Student: A tryptophan stands out in a loop of this site, on a DUF6948 domain-containing protein from Pseudomonadota.

The target's sequence is: MDANQLAQVIVALTGAQNAQPGVAGSMIGKYAIIRSRNEGINAGEIAAADETGVVLKNARRIWYHRPADKSESWYEGVANHGLSDDSKVSGAVSQKAIIEGYSVTICTDVARQSIEAAVAHAQS

The starting minibinder is: QTQEEEDEAYLEEYGAEERAAIAAGLVAPPIQVGAPKLSPEEWLEIDLRNLRRDMEFYRRQGY

Co-folded model of the target and the binder:
């Protein structure tokens, strides 16, 4: 293999590694609400995602929220506007892996700030 | 009324409101990854089960 052939292989491998195929890869770095069959409803920053699962940074479990405007669905309301004052959330876990099928709802920056600032229920 | 009764009333209200939103076309299809794709109604049933479990768990933390 001459130097030109090796360079072409390196470019191809680098290009393949730089491609992020599929919807899951495009969501890395985004703050989201993740719903899954067995892990409940969790919010966090997507650190890794593919067909096998998702890893969240600073994940918080949410199990109660009352929307101020009932014309919005629960998850879209949380993702757009954040949590009501009486919401119940866990303390943050630095990383949580969910190894099963999942649904993603991307949060606004306002919603992220609300969720991250919420007082953990375990303190009550 | 007990916290258990309040939690069940919340789940019934949430379920009814979310079913109405689904029927009205107000719930966008979520981005789903892995596993069989589920309908909005199937996700709602999974969500209700998970919420009930979590509510029961945290209700019992106050010993």
């Amino acid at each position: 293999m001459d130097a030109n052939q090796l360079a072409q292989v390196i470019v191809a491998l680098t290009g393949a590694q730089n491609a992020q195929p599929g919807v899951a890869g495009s969501m890395i770095g985004k703050y989201a609400i993740i719903r899954s069959r067995n892990e409940g409803i969790n919010a966090g920053e997507i650190a890794a995602a593919d067909e096998t699962g998702v890893v969240l940074k600073n994940a918080r479990r949410i199990w109660y929220h009352r929307p101020a405007d009932k014309s919005e669905s629960w998850y879209e309301g949380v993702a757009n506007h954040g949590l009501s004052d009486d919401s119940k959330v866990s303390g943050a876990v630095s990383q949580k892996a969910i190894i099963e099928g999942y649904s993603v709802t991307i949060c606004t920056d306002v919603a992220r700030q609300s969720i991250e600032a919420a007082v953990a229920h375990a303190q009550s | 009324q007990t916290q258990e009764e309040e939690d069940e009333a919340y789940l019934e209200e949430y379920g009814a409101e979310e079913r109405a939103a689904i029927a009205a076309g107000l719930v966008a299809p979520p981005i789903q990854v892995g596993a069989p794709k589920l309908s909005p109604e199937e996700w709602l049933e999974i969500d209700l089960r998970n919420l009930r479990r979590d509510m029961e768990f945290y209700r019992r933390q106050g010993y």

How do they meet?

Tutor: That tryptophan, target W63, lies against the binder's second helix. The first helix runs past target Y64 to W74, and the connecting loop pairs with target Y102 and V104. All structures and outcomes here are computed, not measured.

Student: Are the binder mutations A21L and V33I predicted to improve on the start?

Tutor: Yes, and both are kept. On the first helix, L21 reaches target S71, where alanine had no steady contact. In the loop, I33 retains its backbone bond to target Y102 and adds packing against target V23 and M27. Either larger side chain may help by burying more surface.

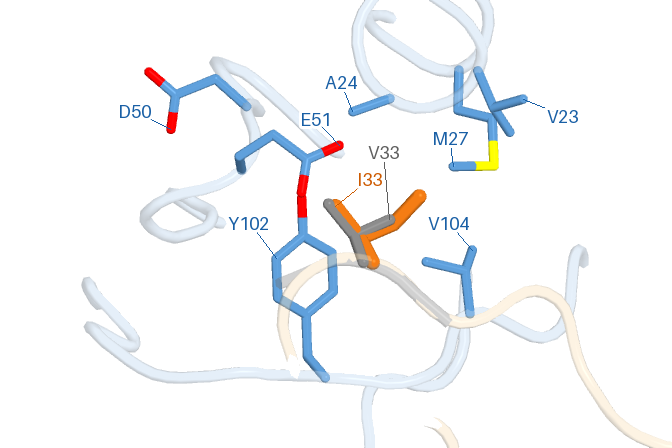
V33I near target V23, M27 and Y102, with the old side chain gray, the new orange and the target blue. The close-ups each come from a single predicted structure, whose polar contacts are dashed; the description keeps to bonds found in a majority of the models.

Student: What is the expected outcome of G34N, G62N and Y63T?

Tutor: Probably diminished binding, so they are dropped. Binder N34 gains a backbone bond to target G101, and binder N62 settles against target Q123. But the binder's terminal Y63 had rested on target H121 and Q123, and threonine makes no steady contact. Losing the ring may outweigh the gains.

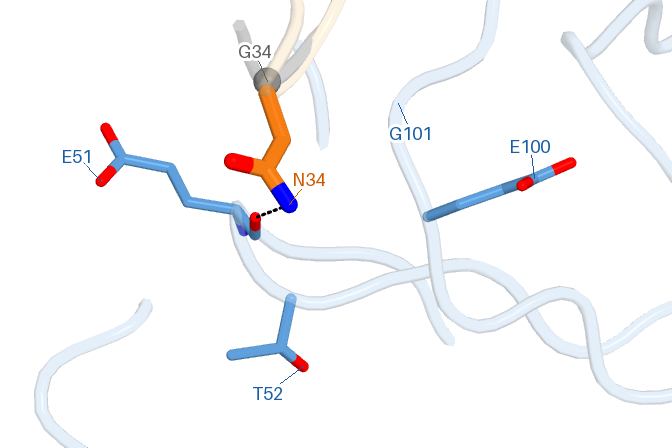
G34N near target E51 and G101.

Student: Would E18D with P40L hold the target more firmly?

Tutor: Yes, the prediction is a firmer hold, and both carry forward. The shorter binder D18 gives up a hydrogen bond to target S73, but still packs there and bonds to the backbone of target W74. Binder L40 only grazes target Y75, which binder V27 now packs against. These shifts don't clearly explain the gain.

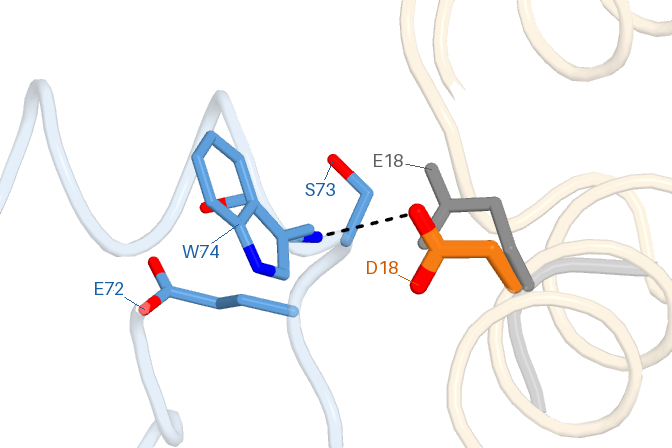
E18D near target S73 and W74.

Student: Is the E17Q, P36E mutant stronger or weaker?

Tutor: Neither; it is predicted about equal and is not kept. Neutral binder Q17 loses the salt bridge to target K70, while binder E36 in the loop forms one with target R37. The changes may cancel, or neither may matter much.

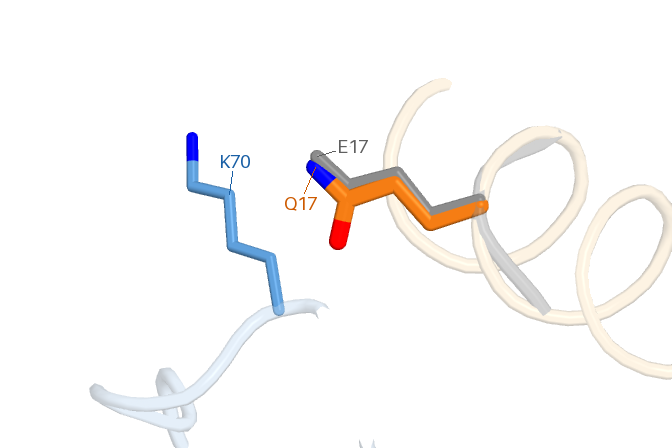
E17Q near target K70.

Student: How do P30A and Q32N affect recognition?

Tutor: Predicted recognition is compromised, so neither stays. Binder P30 packed against target S103, which alanine hardly reaches, while position 32 stays peripheral. Binder I31 gains a backbone bond to target S103, but binder V27 leaves target Y75. Proline's rigid ring may help shape this loop.

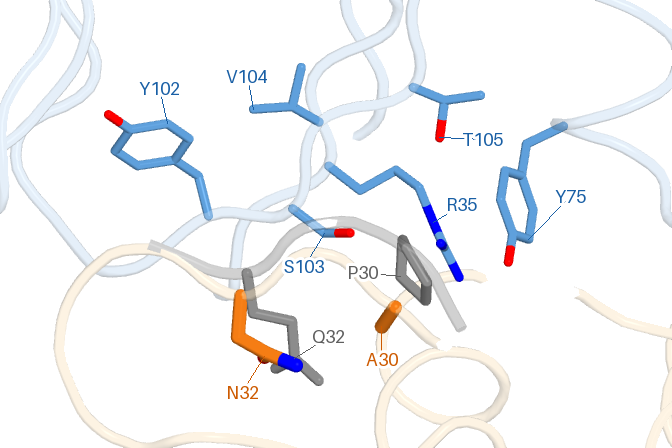
P30A and Q32N near target Y102 and S103.

Student: Are E13S, G34P and M55I predicted to improve on the best design so far?

Tutor: No, they are a large step backward and are discarded. No reliable bound arrangement emerges, so I can only infer why. Serine cannot make binder E13's salt bridges to target R66 and K70. Proline may distort the backbone where binder G34 bonded to target E51, and isoleucine may fit poorly where binder M55 met target W63 and Y64.

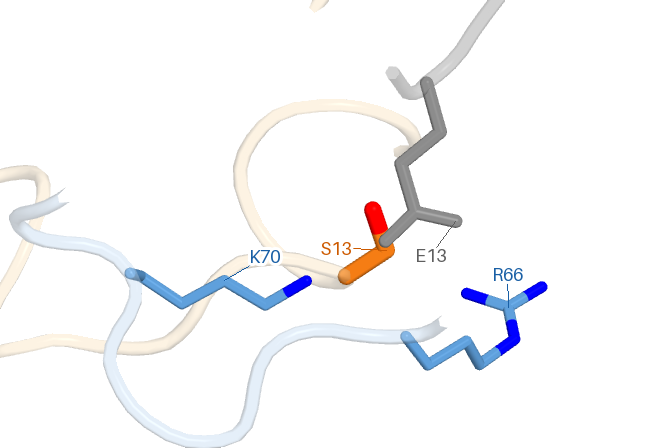
E13S near target R66 and K70, with the mutant laid onto the earlier design's pose.

Student: What do you expect from E17H, M55L and Y58N?

Tutor: Probably improved binding, and the mutations are adopted. Binder H17 trades the salt bridge to target K70 for a hydrogen bond to its backbone, and binder E13 loses its bridge to that lysine too. Binder L55 and N58 still pack on target W63, though L55 no longer reaches target Y64. The credit can't be divided, but charge pairing with the lysine looks dispensable.

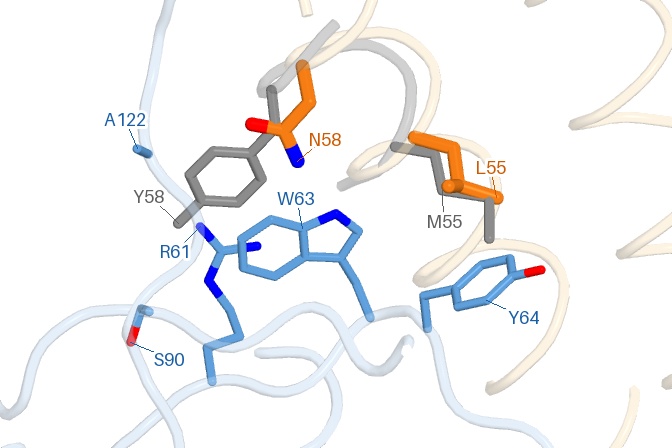
Y58N and M55L near target W63 and Y64.

Student: Would H17Q with Q32I grip more firmly?

Tutor: No, the modelled grip is less firm, so we keep the best design so far. Binder Q17 packs on target K70 without the backbone bond, and binder I32 remains marginal. Binder V27 and A28 also lose target Y75, and binder I33 loses target M27, so a shifted loop could be responsible.

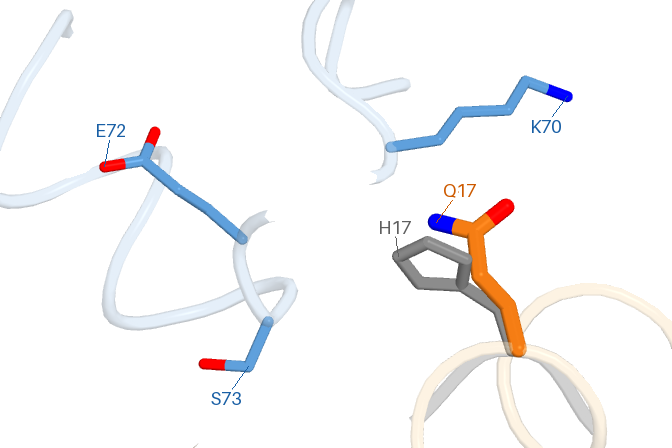
H17Q near target K70, E72 and S73.

Student: Stronger or weaker with D7Y, I31T and L38Y?

Tutor: Stronger, as predicted, and these are carried forward. Binder D7 had no steady partner, whereas Y7 lays its ring against target Y64 and hydrogen-bonds to target K88. Binder E6 now bonds to target Y64, and binder Y63 engages target W63 and K88. Binder T31 keeps its backbone bond to target V104 but leaves target M27, and binder Y38 only brushes target R37. The new aromatic contacts plausibly outweigh the losses, which include the loop's hold on target Y75 and binder H17's bond to target K70.

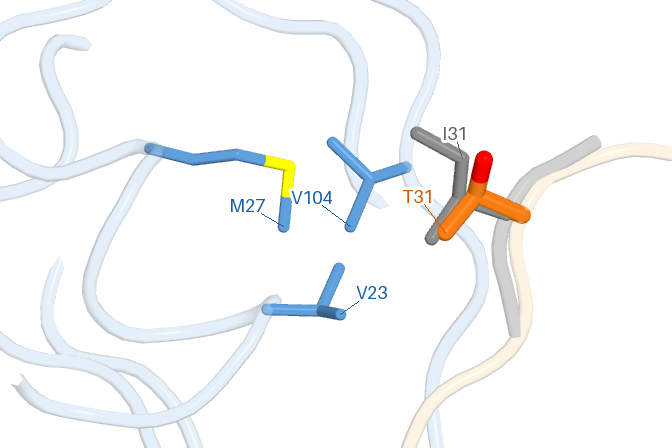
I31T near target M27 and V104.

Student: How does recognition fare with L51Y, R53E and Y63S?

Tutor: It is severely compromised in the prediction, and the mutant is set aside. Binder L51 packed against target I41 and W63, but the bulkier tyrosine keeps only I41. Binder E53 loses arginine's bond to the backbone of target N38, and binder S63 loses all of tyrosine's steady contacts. Uncovering the target's tryptophan may be much of the cost.

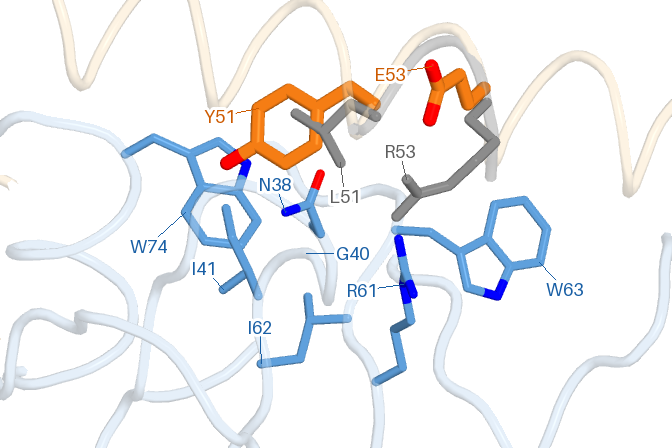
L51Y and R53E near target N38, I41 and W63.

Student: Is N50R with L51V a predicted improvement?

Tutor: No, a large step backward, so neither is kept. Binder N50, on the second helix, bonded to the backbone of target S36 and R37. Arginine bonds at target N38 instead, and binder R53 loses its bond there. The smaller binder V51 scarcely reaches target I41 and W63. Side-chain length seems important at both positions.

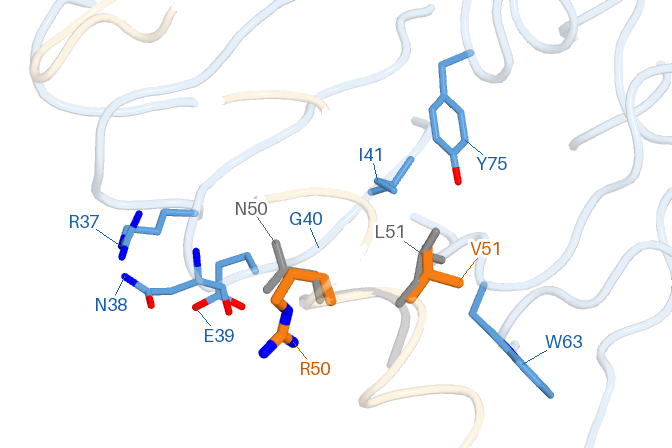
N50R and L51V near target N38, I41 and W63.

Student: What outcome is expected for Q3E, A28M and R49L?

Tutor: Probably much diminished binding, and they are dropped. Binder E3 loses a faint touch on target K88, while binder M28 gains backbone bonds to target Y75 and E76. Binder R49 bonded to the backbone of target R37, which leucine's side chain cannot do. That bond may be worth having a like charge nearby, though binder E6 and Y63 lose contacts as well.

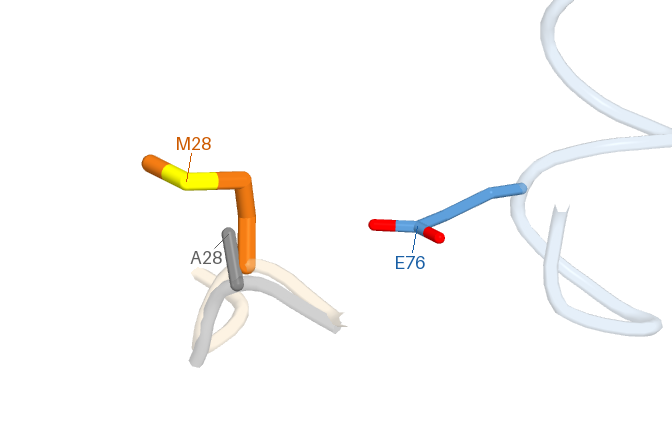
A28M near target E76.

Student: Would Y38L with N50L hold on more firmly?

Tutor: No, it is computed to hold less firmly and is not adopted. Binder position 38 only skims target R37 either way. Binder L50 packs against target N38 and G40, but lacks the amide that bonded to the backbone of target S36 and R37. That loss is the likelier cause.

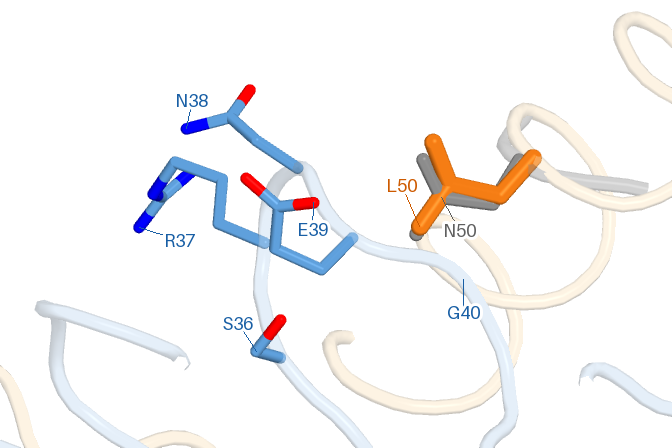
N50L near target S36, R37, N38 and G40.

Student: Stronger or weaker for D18N, N50A and Y63W?

Tutor: Far weaker by prediction, so they go no further. With no trustworthy bound structure, the new contacts are unknown. Alanine cannot replace binder N50's hydrogen bonds, and binder N18 removes a charge beside the backbone of target W74. Tryptophan might not fit where binder Y63 met target W63, H121 and A122.

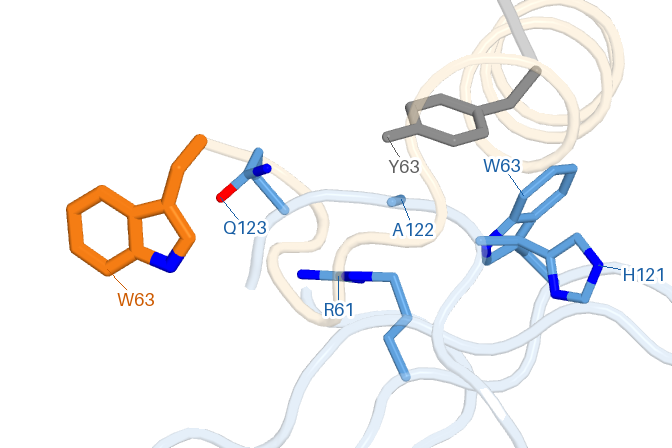
Y63W near target W63, H121 and A122, with the mutant laid onto the earlier design's pose.

Student: What do E6L and Y10I do to recognition?

Tutor: They are predicted to compromise it badly and are rejected. Binder L6 loses glutamate's bond to target Y64. Binder Y10 packed along target Y64, H65 and R66, hydrogen-bonding to target W74 and the H65 backbone, whereas isoleucine keeps only the Y64 packing. Binder Y7 also comes loose, suggesting that these first-helix residues support one another.

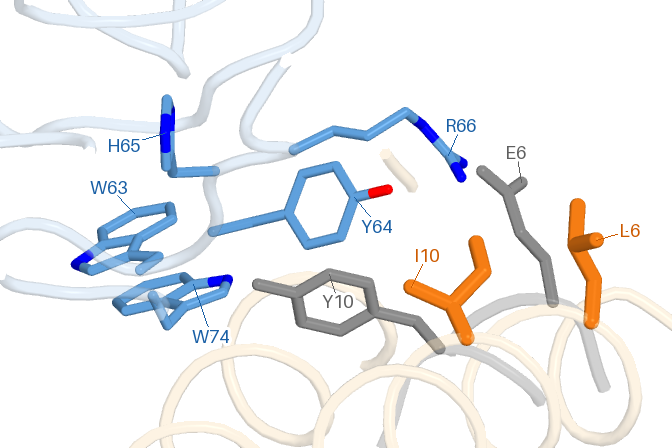
Y10I and E6L near target Y64, H65, R66 and W74.

Student: Are L21Y, Q32R and D47M a predicted improvement?

Tutor: No, a large step backward, with no dependable bound arrangement, and they are discarded. Methionine cannot form binder D47's salt bridge to target R35. Tyrosine may crowd target S71 to S73, where binder L21 packed, and binder R32 adds charge at a peripheral spot. Any of these could contribute.

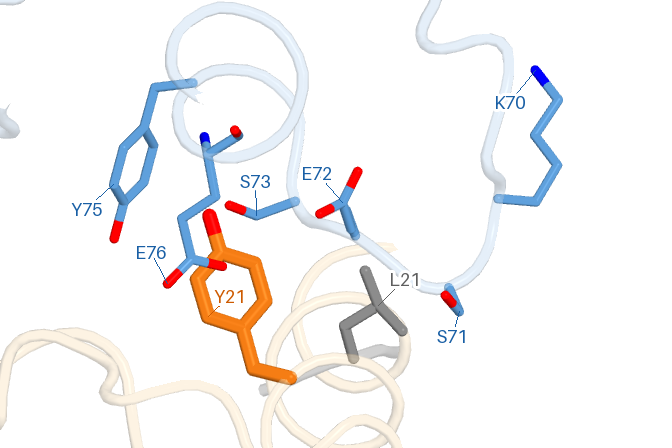
L21Y near target S71, E72 and S73, with the mutant laid onto the earlier design's pose.

Student: Which design comes out best overall?

Tutor: The one that adds D7Y, I31T and L38Y to A21L, V33I, E18D, P40L, E17H, M55L and Y58N. It is predicted to bind far better than the start, with a confidently modelled interface.

Its sequence is: QTQEEEYEAYLEEYGAHDRALIAAGLVAPPTQIGAPKYSLEEWLEIDLRNLRRDLEFNRRQGY

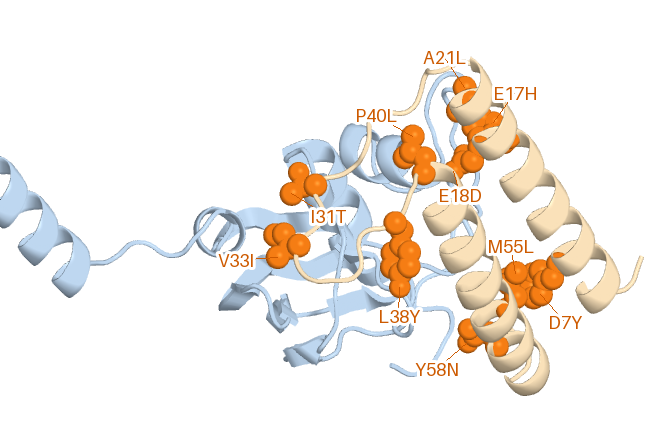
The whole final complex, target pale blue and binder pale orange, with side chains that differ from the start as orange spheres.

Student: So what does this target want from a binder?

Tutor: The predictions favor covering target W63 and Y64, here with binder leucines at 51 and 55 and tyrosines at 7, 10 and 63. Along the backbone of target S36 to N38 they favor hydrogen-bonding side chains: binder R49, N50 and R53. Binder acids at 13, 47 and 54 pair with target R66, R35 and R61, and binder W43 packs by target Y102. Binder L21 and the loop's P30 and I33 add nonpolar packing, while the loop's backbone pairs with target Y102 and V104.

Because mutations came in groups, individual roles remain inferences. Still, the predictions argue against replacing binder N50 or the tyrosines at 10 and 63, resizing L51, or stripping the polar groups from D47 and R49.